The target is an SMI1/KNR4 family protein from Lysobacter.

Target sequence: MGFKEDLLQTGLVVEQEIEGCSQEEVDALAKSIGRPLPKAYVEFLLAMGRKAGDFMAGTDTFWRHLSWLQKTAERLVAERSAAPLPESAFVFYMHQGYEFGYFLLDEGDDPPVYQFVTMKARSERVTDSLTGYFNEMLKLFRE

Starting minibinder: NKIEKIIKKAIEYYKKFLKIMLSNFASSDDDDDDGGKDQFRYFLKIRYFDKLFLRFIRRLKKLER

Backbone model:
Amino acid sequence: MGFKEDLLQTGLVVEQEIEGCSQEEVDALAKSIGRPLPKAYVEFLLAMGRKAGDFMAGTDTFWRHLSWLQKTAERLVAERSAAPLPESAFVFYMHQGYEFGYFLLDEGDDPPVYQFVTMKARSERVTDSLTGYFNEMLKLFRE
Amino acid sequence: NKIEKIIKKAIEYYKKFLKIMLSNFASSDDDDDDGGKDQFRYFLKIRYFDKLFLRFIRRLKKLER
Repeated sequence: MGFKEDLLQTGLVVEQEIEGCSQEEVDALAKSIGRPLPKAYVEFLLAMGRKAGDFMAGTDTFWRHLSWLQKTAERLVAERSAAPLPESAFVFYMHQGYEFGYFLLDEGDDPPVYQFVTMKARSERVTDSLTGYFNEMLKLFRE
Repeated sequence: NKIEKIIKKAIEYYKKFLKIMLSNFASSDDDDDDGGKDQFRYFLKIRYFDKLFLRFIRRLKKLER
């Protein structure tokens, strides 16, 4: 399960367009949360956490976005008078303010993904695993 | 300039299109047991249109030079 290798196999991104986070950056993020990150998410961050060419363009999911994703997601939930996200939620993408995705830090190393849709003001479990989520993003990218 | 005006118009129309797509999903009722799967597929379709639109805008911006 190599995220970087799968991305390169699409033929749509060259290696110089892909940049992962350092191990030090990943460790610092886990420390700031006070909990370990799922293994699948660590693998994403190390492989392409800083940039990935046009992969997931238009979605805020990269390292430079993480500092404000949690706050923005909380604001959107509050604005819609929706139930607060679970305490263990980690928001890992935001797509233009009309939906965002998260996983729960206590649901294992390849956790399910939940998607909050602002217009419905609720979340649904959309994939059984984070790996599954990114595989669907790769399928979309190839189309 | 002409290209800037075209880009602004394109963004305006795309926002209207997105609003329609989002409103159609929001008005849908009564999720079945696979409500998350249906939601995910609907928003994958929106992501696909976003991707095409971003590609279009980037090409127009290159023509501004």

Every structure and binding outcome here is a computational prediction, not a measurement.

Q: Binder D50 hydrogen-bonds to target H95 and Y98, G35 grazes target E124, and D30 has no steady contact. What would you expect from the replacements D30N, G35A and D50F?

A: Expect stronger binding. F50 rests against target G58, H95 and Q96, while N30 and A35 only skim the surface. An aromatic ring may suit this patch better than a charge, though the step does not isolate it. This variant becomes the parent sequence.

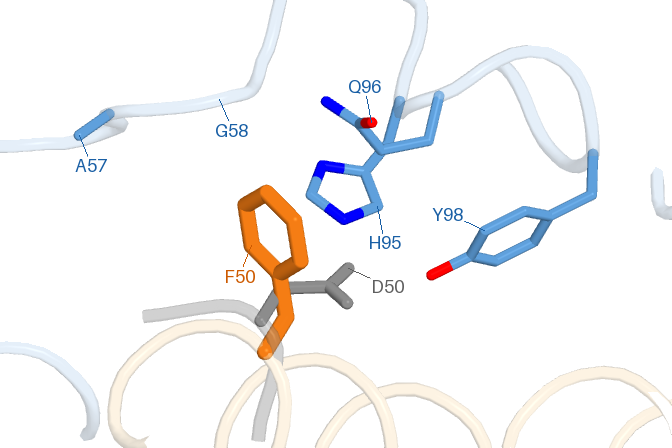
D50F near target G58, H95, Q96 and Y98, with the old side chain gray, the new one orange and target residues blue. Here and below, any dashes link polar atoms that lie close in one sampled model; the text follows the consensus of the predictions, so the two can differ.

Q: Binder L44 brushes target E136, M137 and L140, L54 touches target A57, and R58 forms a salt bridge with target D54. Do L44N, L54E and R58Y make a better binder?

A: No, a far worse one is predicted, with no reliable placement on the target. Lost hydrophobic contact, a broken salt bridge and a new negative charge near target D54 could all contribute.

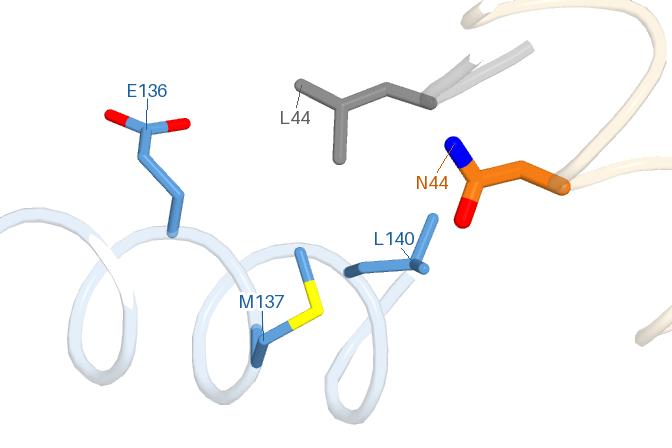
L44N, overlaid on the parent's pose, beside target E136, M137 and L140.

Q: Binder R47 forms a salt bridge with target E99, hydrogen-bonds to target Y133 and lies against target H95 and L140. L22 touches target Y98, and L44 skims target M137. Does the L22I, L44I, R47H variant hold on as well?

A: No, it is predicted to hold far less well. Both isoleucines make contact, and H47 hydrogen-bonds to target E99, but the salt bridge and the bond to target Y133 disappear. Histidine probably lacks the necessary reach and charge.

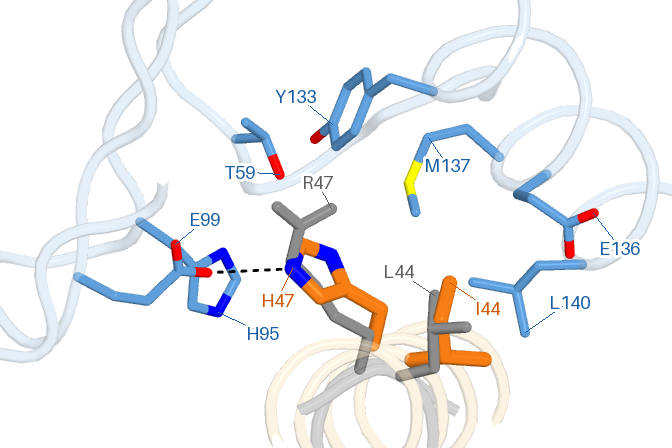
R47H and L44I among target H95, E99, Y133 and M137.

Q: Binder L22 leans on target Y98, and R47 links target E99 and Y133. What verdict would you give L22V with R47Q?

A: Unfavourable; predicted binding drops sharply, and no dependable pose emerges. Glutamine can hydrogen-bond but cannot pair charges with target E99, a plausible cause alongside the smaller valine.

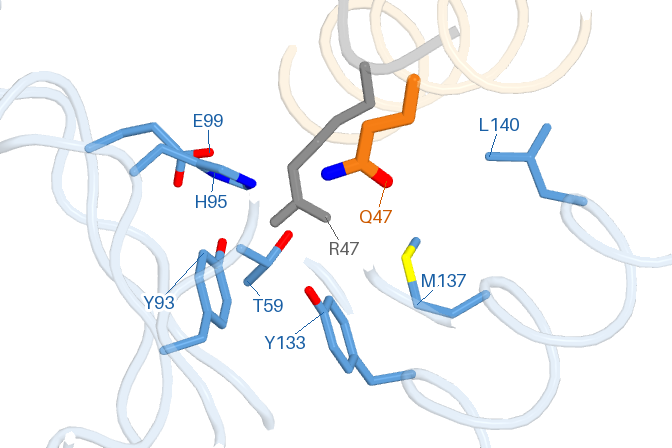
R47Q near target H95, E99 and Y133.

Q: Binder A26 touches target M119, while R47 pairs with target E99. Is A26V with R47L an upgrade or a downgrade?

A: A large predicted downgrade, leaving the binder's position uncertain. Leucine offers none of arginine's polar interactions, and valine may crowd the space that alanine fills.

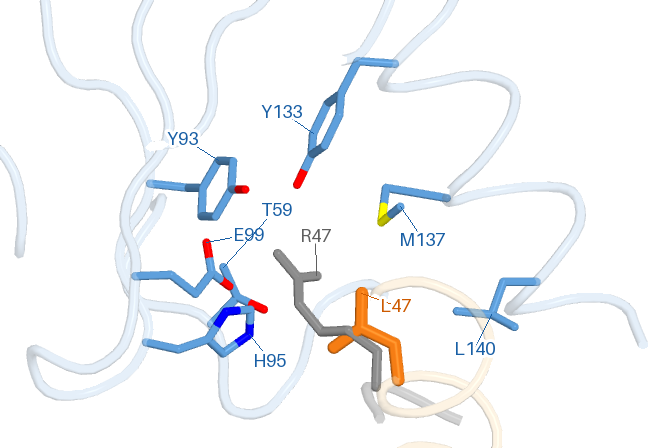
R47L near target E99, Y133 and L140.

Q: Binder F25 contacts target V117 and K120, I46 meets target Y98, and F50 covers target G58, H95 and Q96. What is the expected affinity change for F25E, I46V and F50H?

A: A steep decrease is expected, without a trustworthy bound structure. Each replacement reduces hydrophobic surface, so the damage may be shared.

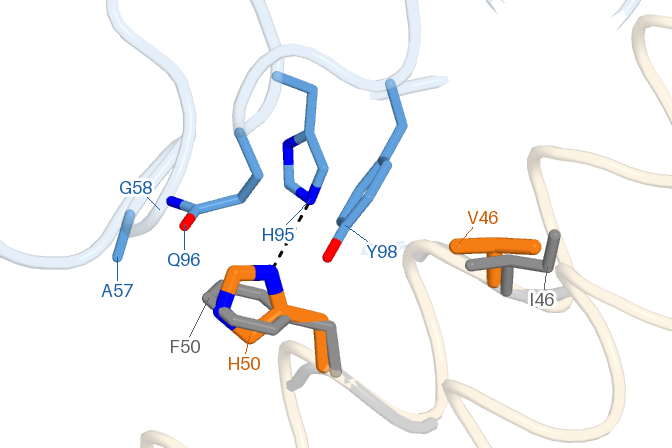
F50H and I46V beside target G58, H95, Q96 and Y98.

Q: Binder S23 makes no lasting contact, and L54 sits against target A57. What would you expect from S23D and L54F?

A: Expect stronger binding. F54 spans target D54 and A57, while D23 stays out of contact. Binder L22, F25 and F43 also gain contact with target M119. The broader ring may improve the fit, though an indirect effect of D23 is possible. Both replacements join the parent sequence.

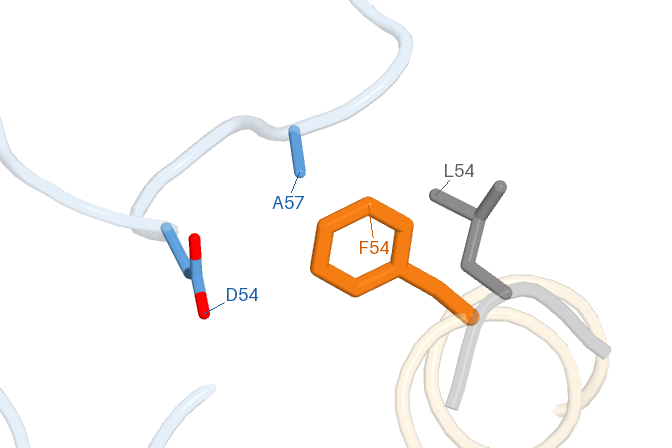
L54F beside target D54 and A57.

Q: Binder F40 nestles among target V126, T127, Y133, E136 and M137. L22 touches target Y98 and M119, and R55 hydrogen-bonds to the backbone of target F141. Do L22K, F40A and R55K make a better binder?

A: No, the prediction is much worse and gives no convincing pose. Alanine probably leaves the space for F40's ring empty, while K22 brings charge to a hydrophobic contact.

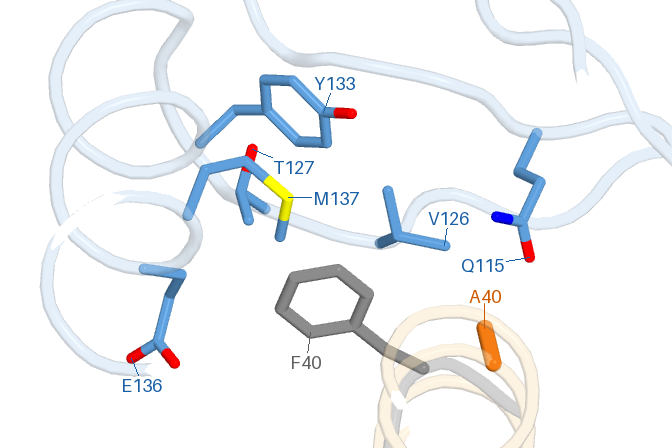
F40A among target V126, T127, Y133 and M137.

Q: Binder L22 and F25 both touch target M119, and R47 bonds with target H95, E99 and Y133. Does the L22F, F25Y, R47L variant hold on as well?

A: No, its modelled hold is far weaker. F22 meets target Y98 and E99, and Y25 meets target V117 and K120. L47 touches target M137 and L140 but loses the polar bonds, suggesting that hydrophobic contact cannot replace them.

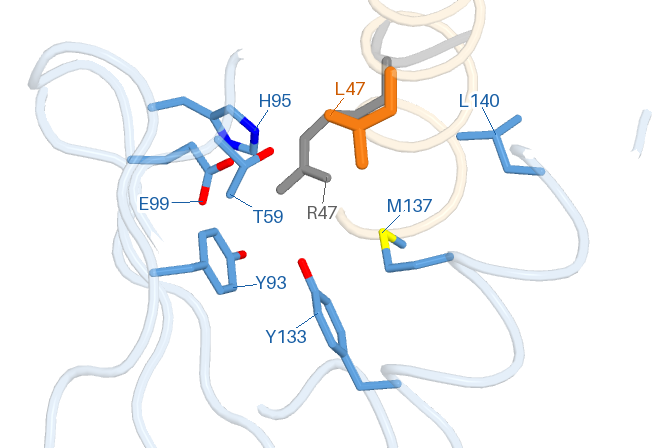
R47L amid target H95, E99, Y133, M137 and L140.

Q: Binder D31 and R47 form salt bridges with target R122 and E99 respectively, and F40 fills the patch around target Y133. What verdict would you give D31S, F40I and R47K?

A: Strongly unfavourable; computed binding falls and the pose is unresolved. Lysine keeps the charge but may not reproduce arginine's spread of hydrogen bonds. Losing the F40 ring or the D31 bridge could matter as much.

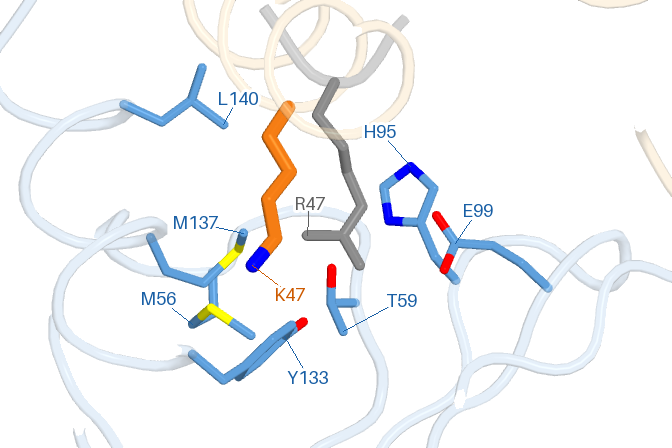
R47K, overlaid on the parent's pose, near target H95, E99 and Y133.

Q: Binder Y48 lies against target L140 and E143, while K51 hydrogen-bonds to their backbones and touches target F141. E12 has no steady partner. Is the E12A, Y48R, K51L variant an upgrade or a downgrade?

A: A predicted upgrade. R48 keeps contact with target L140 and adds a salt bridge to target E143, L51 rests on target F141, and binder Y14 gains a hydrogen bond to target Q96. Better matching of charged and hydrophobic groups may explain it. All three replacements enter the parent sequence.

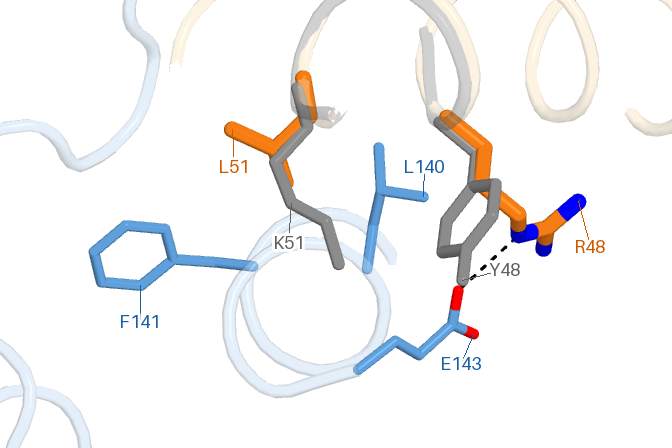
K51L and Y48R beside target L140, F141 and E143.

Q: Binder Q39 hydrogen-bonds to the side chain and backbone of target Q115. L22 touches target Y98 and M119, and R58 pairs with target D54. What is the expected affinity change for L22M, Q39N and R58K?

A: A large predicted decrease. M22 and K58 keep their partners, but N39 only grazes target Q115 and E124, and binder Y14 and F50 lose target Q96. The shorter amide, apparently unable to reach its bonding partner, is the likeliest cause.

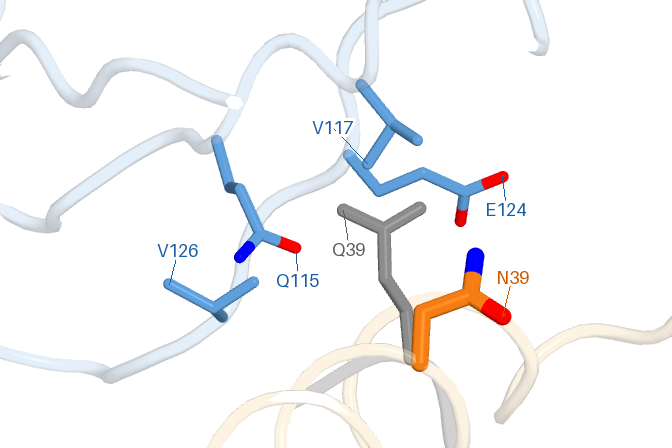
Q39N near target Q115, V117 and E124.

Q: Binder Q39 bonds to target Q115, and L51 touches target F141. What would you expect from Q39N with L51F?

A: Expect much weaker binding, with no credible pose. The recurrence of Q39N strengthens the suspicion that length matters there, although the bulkier F51 may also fit poorly.

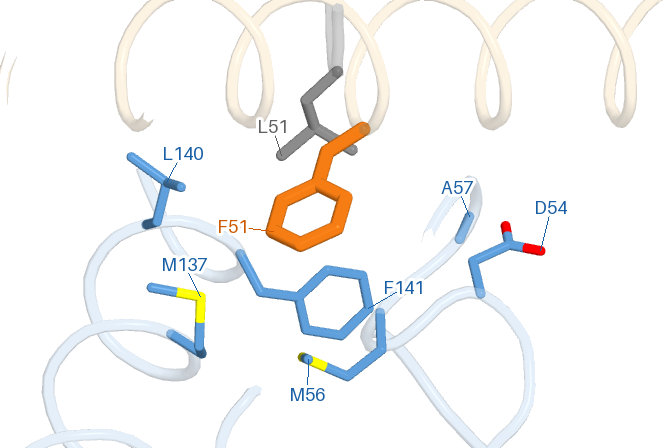
L51F near target M56, L140 and F141.

Q: Binder D29 lightly touches target K120, and L44 skims target E136, M137 and L140. Do D29P and L44F make a better binder?

A: No, predicted binding is about the same. F44 sits more fully against those residues, and binder N30 gains a hydrogen bond to target K120. The added contacts bring no evident benefit, and the parent sequence stays.

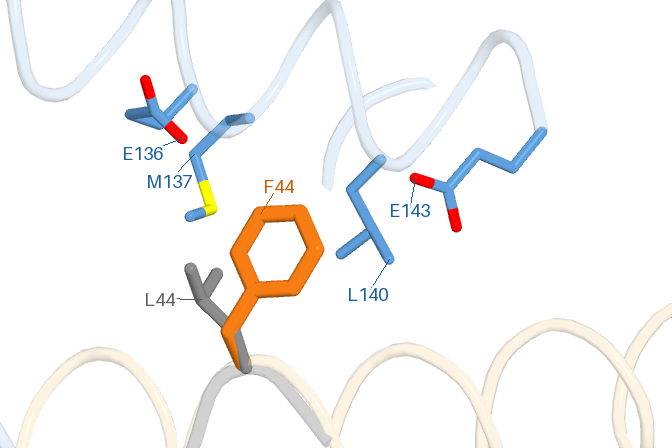
L44F beside target E136, M137 and L140.

Q: Binder F43 contacts target Y98, V117 and M119, D29 brushes target K120, and R58 pairs with target D54. Does the D29K, F43M, R58K variant hold on as well?

A: Yes, about as well in the prediction. M43 reaches target Y98, E99, Q115 and V117, K58 preserves the salt bridge, and K29 has no steady contact. Flexible methionine seems an adequate substitute for the ring, but nothing is carried forward.

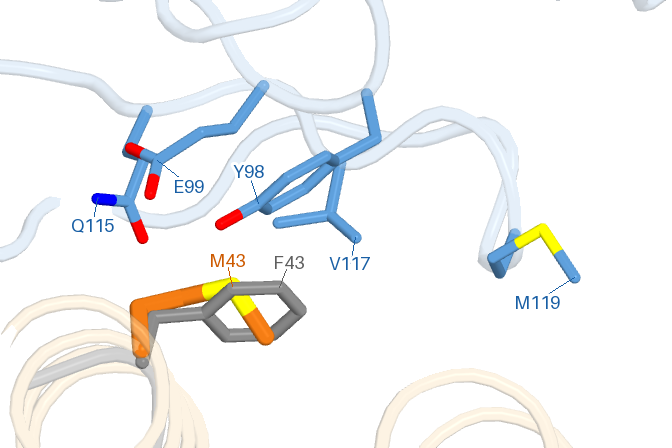
F43M among target Y98, E99, Q115, V117 and M119.

Q: Binder Y14 hydrogen-bonds to target Q96, F50 lies on target G58 and Q96, and L44 grazes target E136, M137 and L140. What verdict would you give Y14F, L44M and F50L?

A: Unfavourable; modelled binding falls steeply. M44 makes closer contact, but F14 lacks the bonding hydroxyl and L50 only brushes target H95 and Y98. Binder L22, F25 and F43 also lose target M119. Weakened support around target Q96 may shift the whole binder.

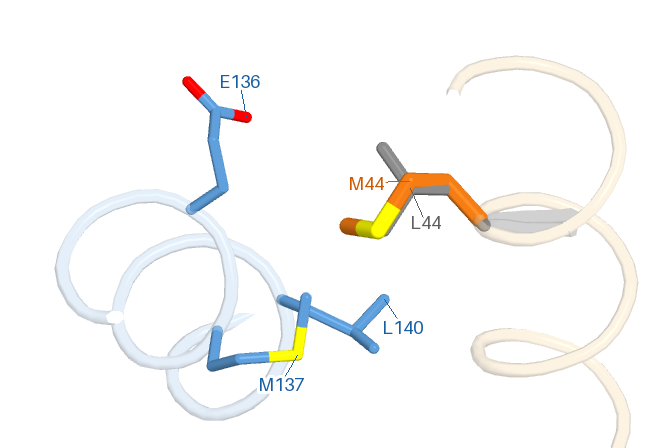
L44M beside target E136, M137 and L140.

Q: Binder L18 touches target Y98, F40 sits among target V126, Y133 and M137, and R48 pairs with target E143. Is the L18F, F40W, R48K variant an upgrade or a downgrade?

A: A severe predicted downgrade, although each new residue keeps the old partners. Elsewhere, binder F43 loses target Y98 and M119, and Y14 loses its hydrogen bond. The larger rings may displace their neighbours, but the contacts do not settle the cause.

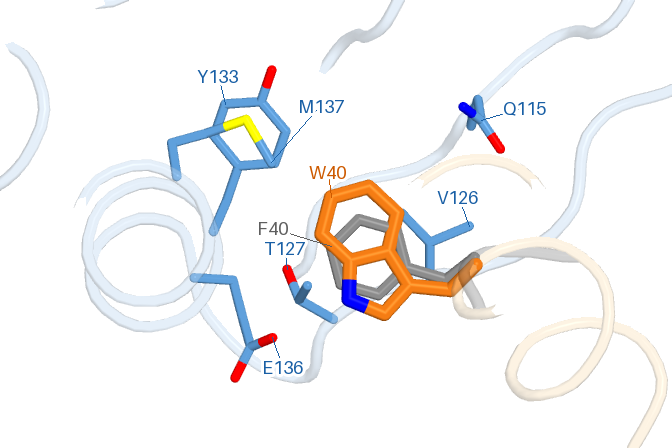
F40W among target V126, T127, Y133 and M137.

Q: Binder L22 meets target Y98 and M119, F50 meets target G58 and Q96, and L51 meets target F141. What is the expected affinity change for L22V, F50Q and L51R?

A: A decrease is expected. V22 keeps its partners, Q50 hydrogen-bonds to target H95 and Q96, and R51 bonds to the backbone of target F141. These bonds apparently do not repay the lost hydrophobic surface and the contacts that binder Y14 and F25 give up.

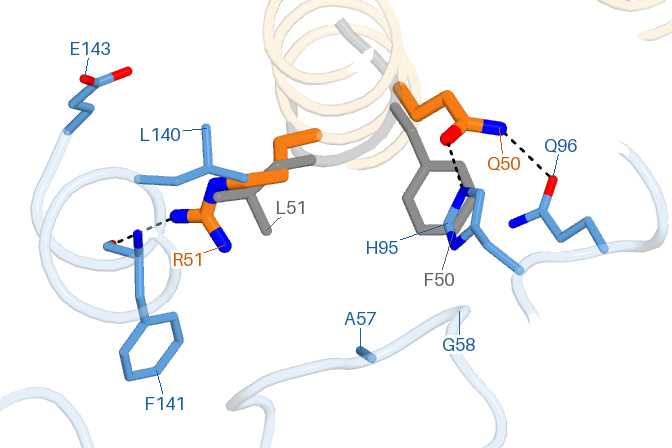
F50Q and L51R near target H95, Q96, L140 and F141.

Q: Binder A26 touches target M119 and makes a backbone hydrogen bond to target K120. F43 contacts target Y98, V117 and M119, and F50 covers target G58 and Q96. What would you expect from A26G, F43M and F50Y?

A: Expect roughly unchanged binding. Y50 preserves the ring's contacts, and M43 again fits against target Y98 and V117. G26 makes only faint contact, perhaps offset by a new hydrogen bond from binder S28 to target K120. The parent sequence is retained.

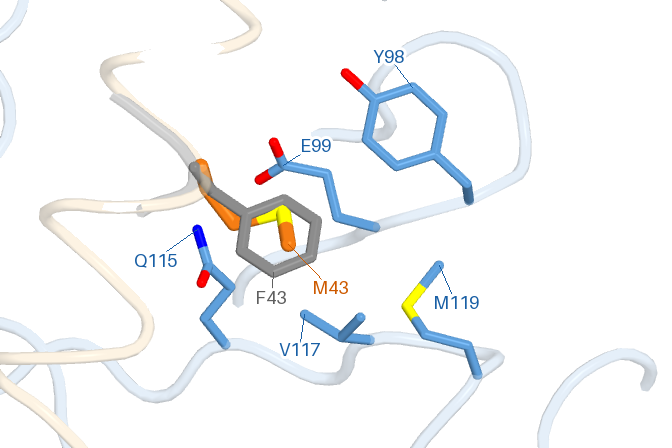
F43M near target Y98, Q115 and V117.

The best design carries E12A, S23D, D30N, G35A, Y48R, D50F, K51L and L54F, and is predicted to bind far better than the start.

Final sequence: NKIEKIIKKAIAYYKKFLKIMLDNFASSDNDDDDAGKDQFRYFLKIRRFFLLFFRFIRRLKKLER

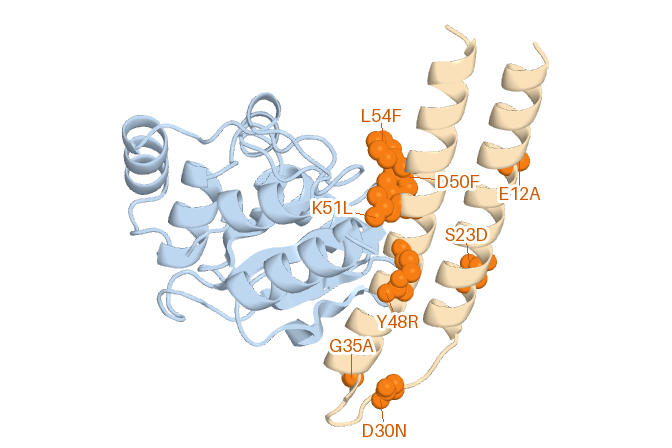
The final complex, with the target pale blue, the binder pale orange and side chains that differ from the start as orange spheres.

The predictions favor a binder whose second helix presents Q39 to target Q115, F40 to the patch around target Y133 and M137, and R47 to target H95, E99 and Y133. Every variant altering one of these fares far worse, though always with other replacements present. Farther along, they favor arginine at 48 for target E143, phenylalanine or tyrosine at 50 for target G58 and Q96, leucine at 51 for target F141, phenylalanine at 54 for target A57, and a positive charge at 58 for target D54.

On the binder's first helix, the favored arrangement has Y14 bonding to target Q96 and hydrophobic L18, L22 and F25 covering target Y98 and M119. Binder position 29 appears tolerant, 43 accepts methionine and 44 accepts phenylalanine. The predictions argue against shortening Q39, shrinking or enlarging F40, replacing R47 even with lysine, or trading the hydrophobic side chains at 50 and 51 for extra hydrogen bonds.